# A helical minibinder on the loops and strands of a DUF1801 protein

The surface this binder covered, on a DUF1801 domain-containing protein from Telluribacter, was a patchwork of loops and strands with a short stretch of helix at one edge. It included a tryptophan on a loop, aromatic residues on the nearby strands, and several lysines and arginines. The binder, a helical protein of 88 residues, met it mainly with its second and third helices.

Target sequence: METTPYEYIEKQNPHVRGILFTMLGVIQTADEGISCRMNWGIPFFYFRGSSWCYLAFVKKWNCVEIGFTRGHLLPNNSGILLDRGRNTVRSIAFSSLQDFYSREEAVREVIQEALLLDISDTNYRPQIPR

Starting binder sequence: MEERLEEFEELVERVREVLKELRKEARGSERLKSKLNVIFDIVADIVADAVYDGGDDIDDAIDTLEDVLDSVDELADELAELREEEEE

All structures and outcomes here were computed, by predicting each complex and assessing its interface, and none was measured. Each round made one or two mutations in the template, meaning the best design up to that point, and was judged against it.

## Along helix 2

Round 1 made Y52D+E78V, and the predicted outcome for engagement of the target was a loss. Binder Y52, late in helix 2, had rested against the target's K59 and K60, while E78 in helix 3 only grazed target Q127. The variant could not be placed reliably. Aspartate suits lysines in charge but lacks a ring to lie along their stems, which may have mattered, though the two mutations were not separated.

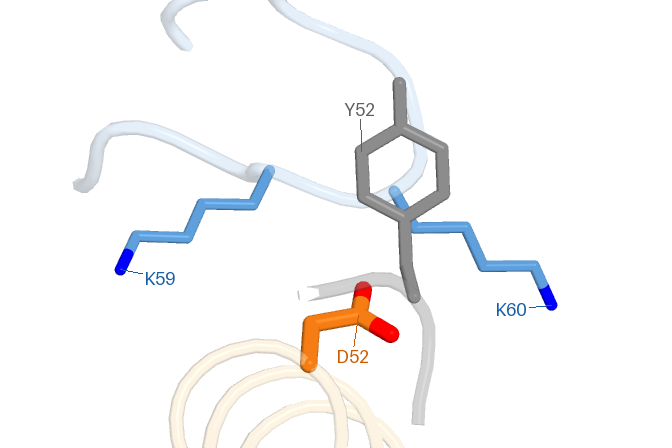
Y52D beside target K59 and K60, with the old side chain in gray, the new one in orange and target residues in blue. In every panel, a dashed line is a polar contact in that particular model; some don't hold up in repeat predictions, and the text doesn't count them.

Round 2 tried N37Q, which was predicted to destabilize the complex. Binder N37 in helix 2 had leaned on N87 in a target loop. Glutamine offers the same amide one carbon farther out, yet no dependable binding arrangement emerged, so the contacts could not show why.

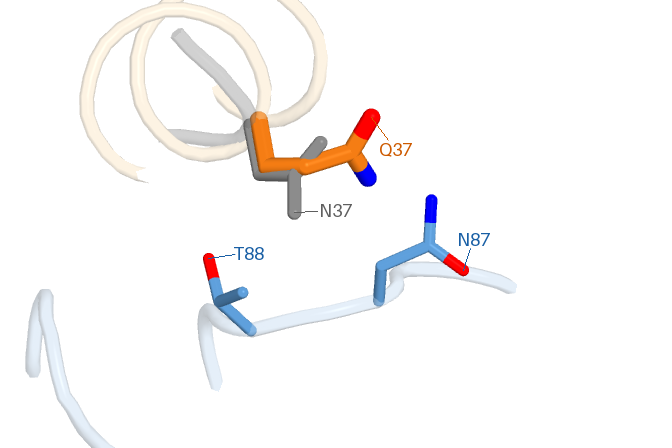
N37Q with target N87 and T88.

Introduced into the template in round 3, V38P produced a gain in predicted binding. Both side chains touched target T69 from helix 2, and the differences lay elsewhere. Binder V43 reached target W40, S71 hydrogen-bonded to target N39, and D60 paired with target K11. Meanwhile binder I42 and T64 left W40, and D57 lost its salt bridge to target K59. Proline restricts the backbone and may have reseated the helix. V38P was carried forward.

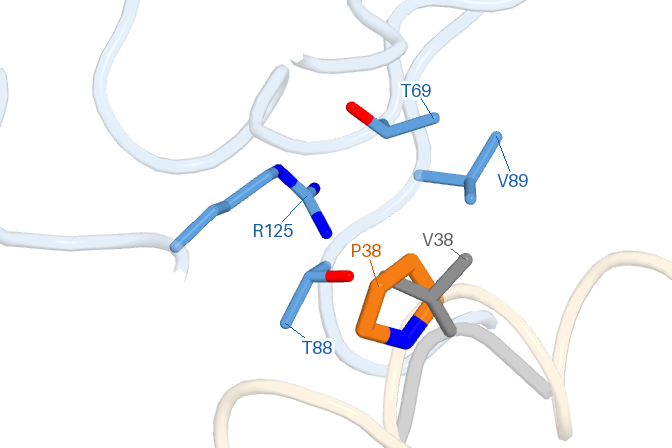
V38P with target T69, T88, V89 and R125.

In round 4, the computed outcome of P38S+D41I was a large loss, and the variant had no trustworthy placement. Besides giving up the proline against T69, it removed binder D41, which had nestled among the target's R86, N87 and V89 and hydrogen-bonded to the backbone of N87, T88 and V89. An isoleucine side chain cannot make such bonds, so D41I was the likelier cause, although it was not tested alone.

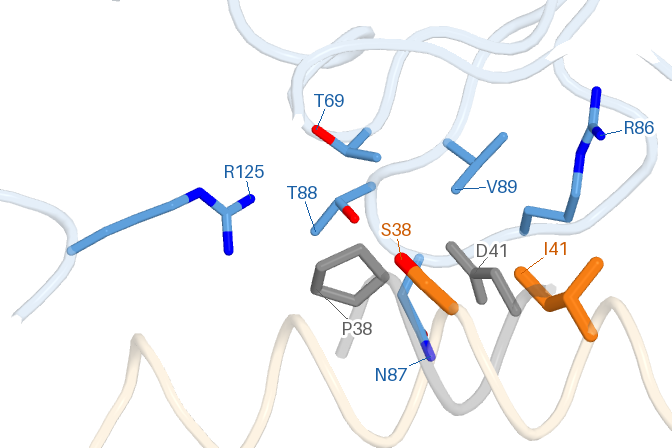
P38S+D41I laid onto the earlier design's pose, with target T69, R86, N87, T88, V89 and R125.

Round 5 brought D45W, which left the modelled complex about as stable as before. Binder D45, mid-helix, had formed a salt bridge with target R86. The tryptophan instead spread over the target's I42, Y54, A56 and V58 and hydrogen-bonded to Y54. The new packing apparently just offset the lost charge pair, and the template kept D45.

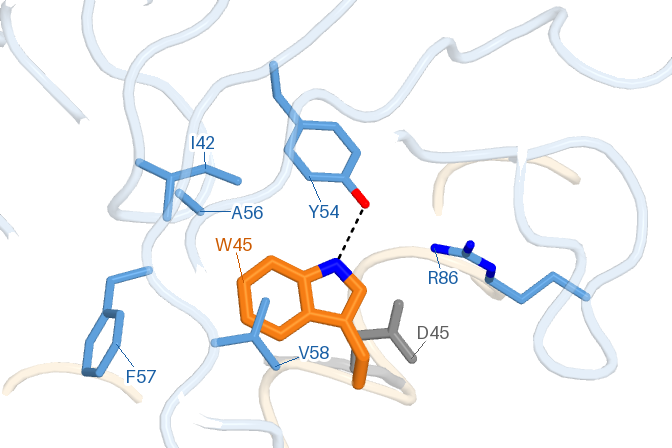
D45W with target I42, Y54, A56, F57, V58 and R86.

## The tryptophan loop and the flanks

Added to the template in round 6, I46V+V51I lowered predicted binding. Both positions lie in helix 2. Binder I46 had touched target W40, whereas the shorter valine met target I42, and position 51 made no lasting contact in either form. Binder D45 also lost its bridge to R86, and D49 lost its hold on target V58 and the K60 backbone, suggesting that the disturbance spread along the helix.

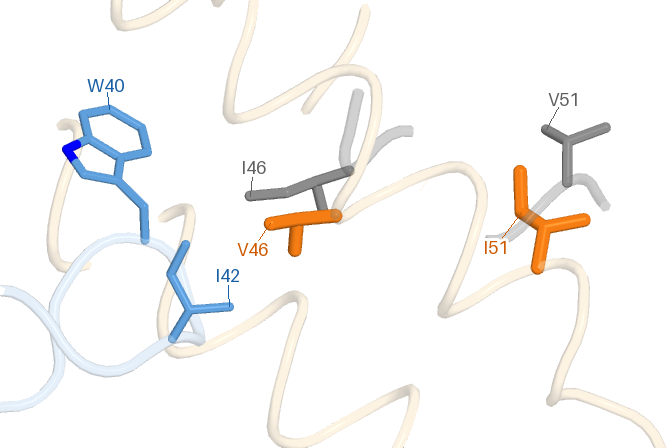
I46V+V51I with target W40 and I42.

For R14E+S34Y in round 7, the predicted outcome was an improvement. Position 14, in helix 1, stayed clear of the target. In helix 2, binder S34 had also been out of contact, but tyrosine reached target Y124. Widening the interface with an aromatic ring was a plausible explanation, though the charge reversal at 14 could have helped a binder facing so many basic residues. Both mutations joined the template.

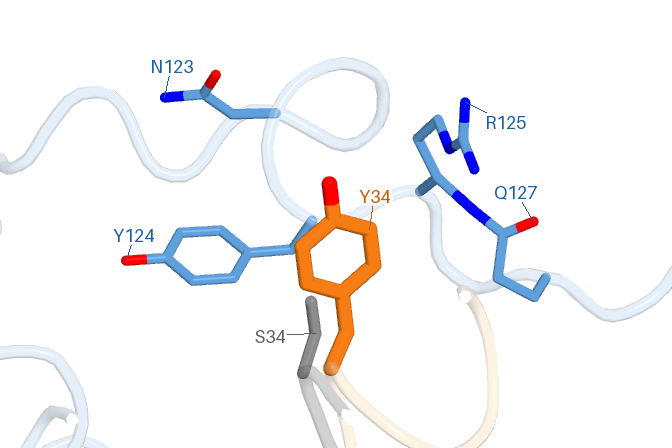
S34Y with target N123, Y124, R125 and Q127.

Round 8 combined I46R+T64V, which was computed to stabilize the complex. Where binder I46 had simply touched target W40, arginine hydrogen-bonded to that residue's backbone and lay against target I42. Its long stem and polar tip seemed suited to a spot offering both greasy surface and exposed backbone. Binder I42 also regained W40. Position 64 in helix 3 had no persistent contact before or after, and its share was unknown. Both were kept.

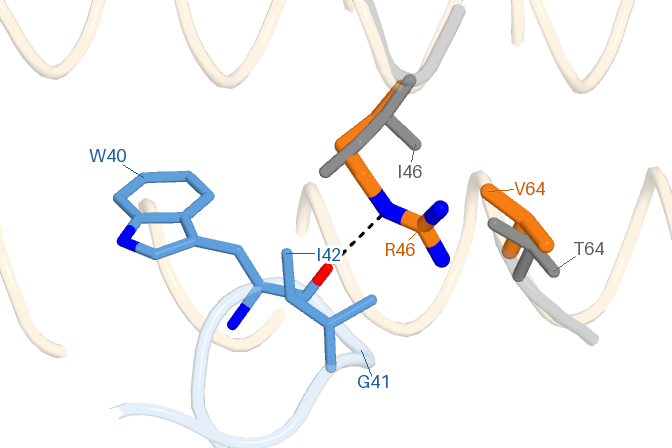
I46R+T64V with target W40, G41 and I42.

Placed in the template in round 9, D60L+V68I produced a loss in predicted binding. Binder D60 in helix 3 had bridged to the target's K11 and K59, and leucine kept neither partner. Position 68 stayed against W40 with its larger side chain. Binder D41 also lost a hydrogen bond to target N87, and D67 left target G41. The missing charge was the most visible explanation, but crowding at 68 could not be excluded.

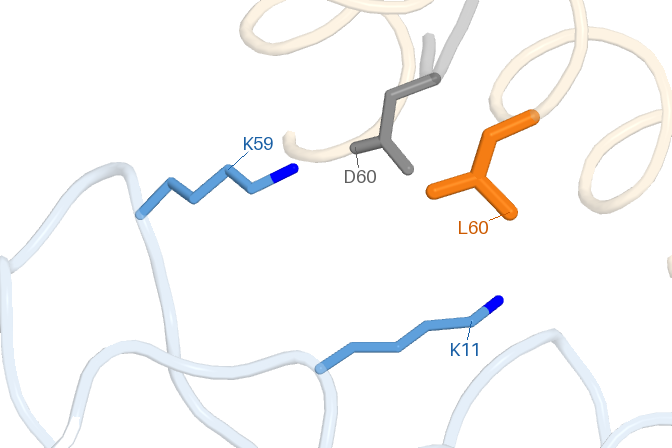
D60L with target K11 and K59.

The modelled outcome of I39K in round 10 was a large loss. Binder I39 in helix 2 had sat against target W40, and so did the lysine. Since the contact survived, the cost may have come from fitting a long, charged side chain into a largely nonpolar spot.

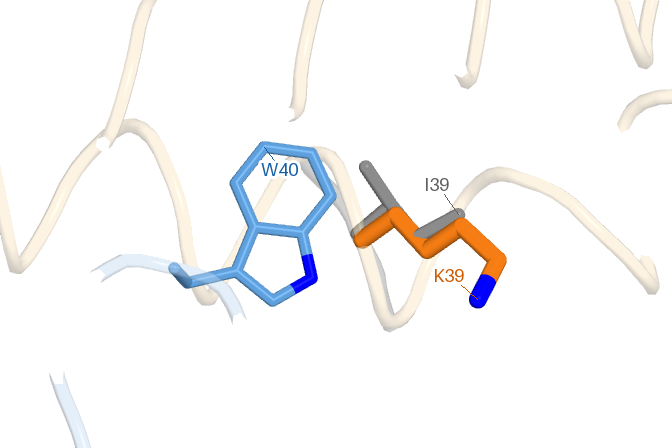
I39K with target W40.

## The arginine loop, the tryptophan and the lysine pair

Round 11 made N37T+D41N, which was predicted to destabilize the complex greatly. Binder position 37 only brushed target T88 either way. N41 kept the hydrogen bonds to the loop backbone, but exchanged aspartate's other contacts with N87 for a bond to T88, and binder Y34 slipped off target Y124. A neutral amide probably suits this loop, with its backbone NH groups and R86, less well than a carboxylate. N37T may have contributed too.

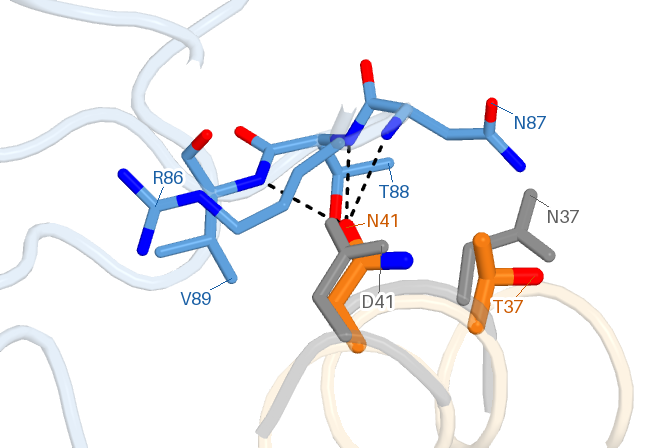
N37T+D41N with target R86, N87, T88 and V89.

Introduced in round 12, I39L reduced predicted binding. Leucine still touched target W40, but the binder shifted, breaking the links from its D60 to target K59, its D67 to target G41 and its S71 to target N39. Because leucine and isoleucine are alike in size and greasiness, shape seemed to matter here.

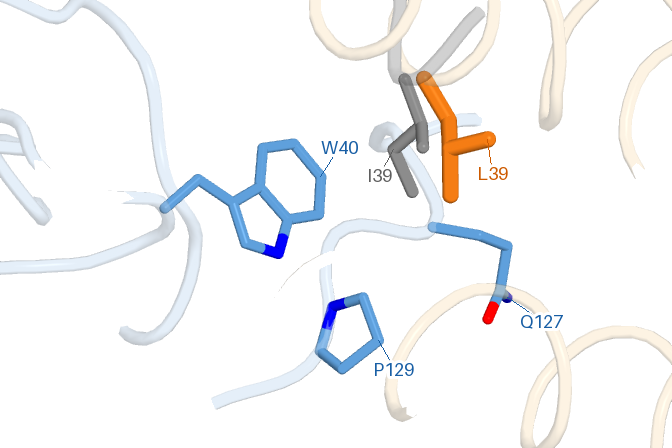
I39L with target W40, Q127 and P129.

In round 13, the computed outcome of D49E+V72P was a large loss. Binder E49 in helix 2 did what aspartate had done, lying against the target's V58 and K59 and bonding to the backbone of K59 and K60. P72 in helix 3 touched W40 as valine had. The contacts gave no explanation, but a proline within a helix removes a backbone hydrogen bond and can kink it.

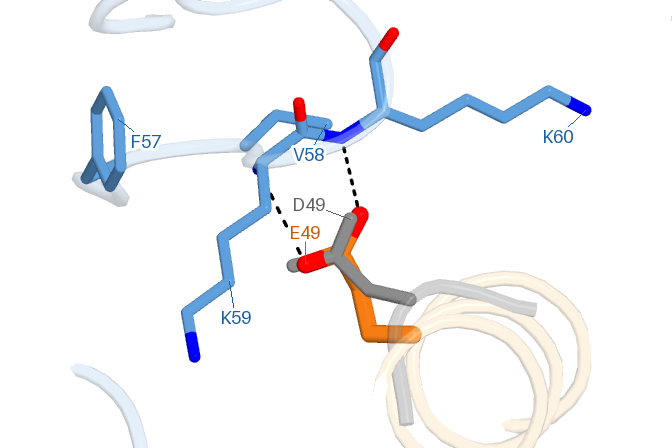
D49E with target F57, V58, K59 and K60.

Round 14 tested D49S+E74Q, which destabilized the modelled complex. Serine at binder position 49 lost all of aspartate's contacts with target V58, K59 and K60, presumably lacking the reach and charge to hold that backbone. Position 74 in helix 3 merely skimmed target N39 in both forms, though it too gave up a negative charge.

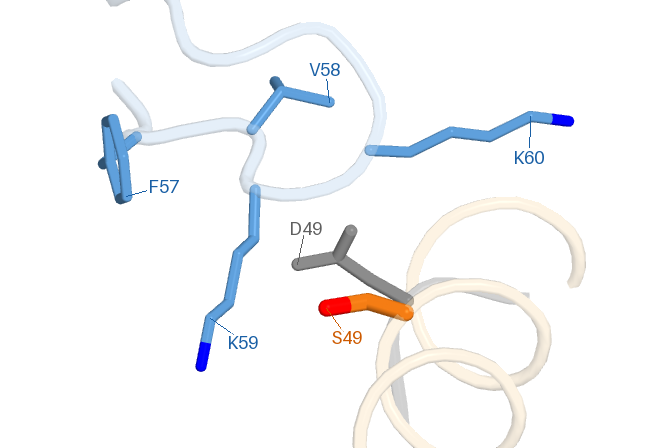
D49S with target F57, V58, K59 and K60.

Introduced into the template in round 15, I39A+D49E produced a gain in predicted binding. Binder A39 still touched target W40, and E49 preserved aspartate's contacts. Binder Y34 left target Y124, D41 lost a bond to N87, and binder I42 left target Y54, so the contacts did not account for the gain. A small residue at 39 may have let the helix settle more comfortably against the tryptophan, but neither mutation was isolated. Both were carried forward, and the tolerance of E49 here pointed to V72P as the problem in round 13.

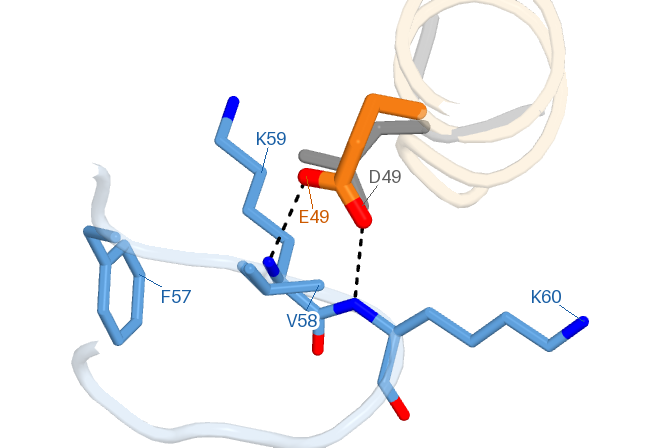
D49E with target F57, V58, K59 and K60.

## Helix flanks and the aromatic patch

The predicted outcome of L36Y in round 16 was a loss. Binder position 36 in helix 2 made no regular contact with the target as either residue, but nearby Y34 came away from target P126. The effect was presumably indirect, perhaps through the binder's own packing.

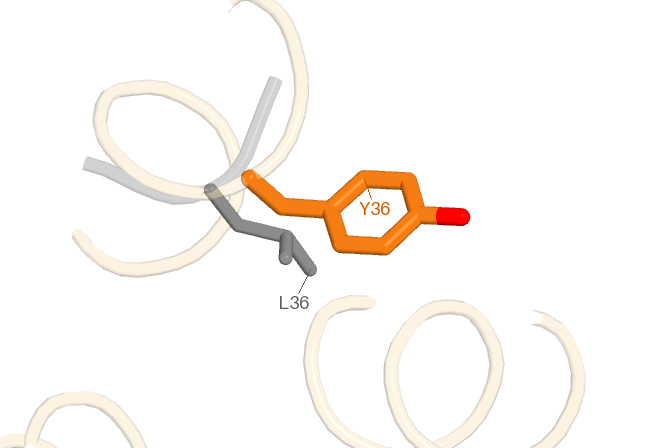
L36Y, with no target residue close enough to be drawn.

Round 17 made L36Y+D67E, which was computed to destabilize the complex greatly. Y36 again stayed off the target, and Y34 again lost P126. Binder position 67 in helix 3 met target G41 with either acid. As this pair fared worse than L36Y alone, D67E appeared to add a cost, possibly because the longer side chain fitted poorly so close to the loop backbone.

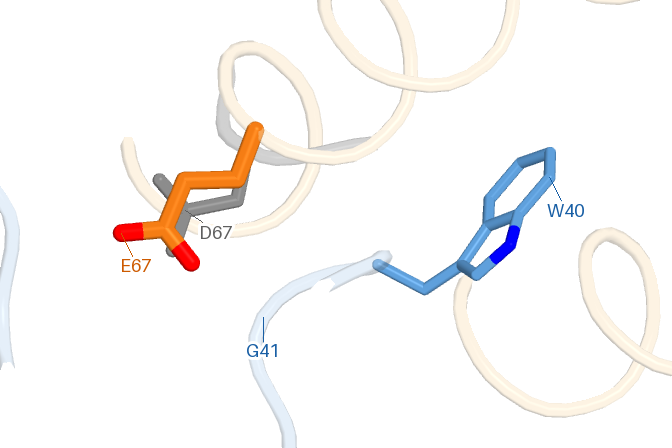
D67E with target W40 and G41.

Added in round 18, I42E+L75Y produced a large loss in predicted binding, leaving no credible docked arrangement. Binder I42 in helix 2 had been tucked against the target's W40 and F44, while L75 in helix 3 had only glanced off W40. Burying a carboxylate among aromatic rings is costly and was the likelier cause, though the tyrosine was not tested separately.

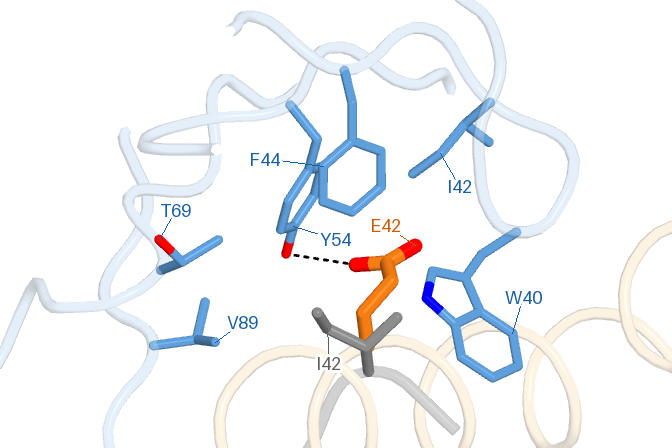
I42E with target W40, I42, F44, Y54, T69 and V89.

## What the target wants

The best design overall came from round 15 and carried R14E+S34Y+V38P+I39A+I46R+D49E+T64V. It was predicted to bind far better than the start, with a confidently modelled interface.

Final binder sequence: MEERLEEFEELVEEVREVLKELRKEARGSERLKYKLNPAFDIVADRVAEAVYDGGDDIDDAIDVLEDVLDSVDELADELAELREEEEE

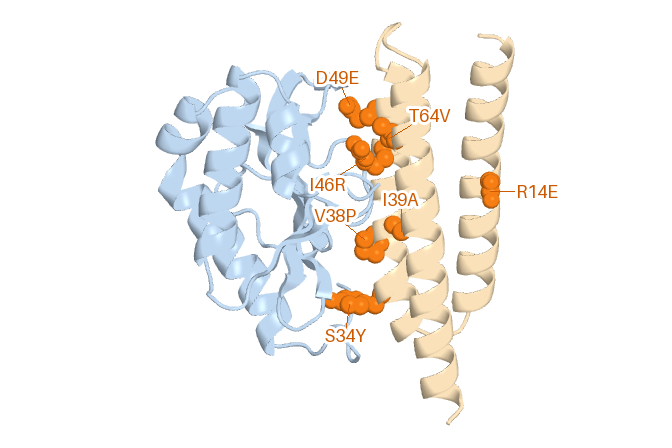
The final complex, with the target in pale blue, the binder in pale orange and side chains that differ from the start as orange spheres.

The predictions favored a close nonpolar cradle for target W40, built from binder A39, I42, V43, V68 and V72. At its edge, binder R46 and S71 hydrogen-bonded to the tryptophan's backbone, and the short D67 lay against target G41. Proline suited binder position 38, against target T69, and the best design had a tyrosine at 34 reaching target R70 and P126.

Around that center, the predictions favored acids that meet exposed backbone: aspartate at binder 41 for the target's R86 to V89 loop, and aspartate or glutamate at 49 for K59 and K60, with Y52 alongside. Binder D45, D53 and E74 paired with target R86, K59 and R37 respectively, although position 45 accepted tryptophan about equally well.

The changes to avoid, on these predictions, were lysine or leucine at binder 39, glutamine at 37 and tyrosine at 36. Paired mutations also argued, less directly, against removing the acids at 41, 49 or 60, replacing the ring at 52, lengthening D67, putting a charge at 42, or placing a proline within helix 3.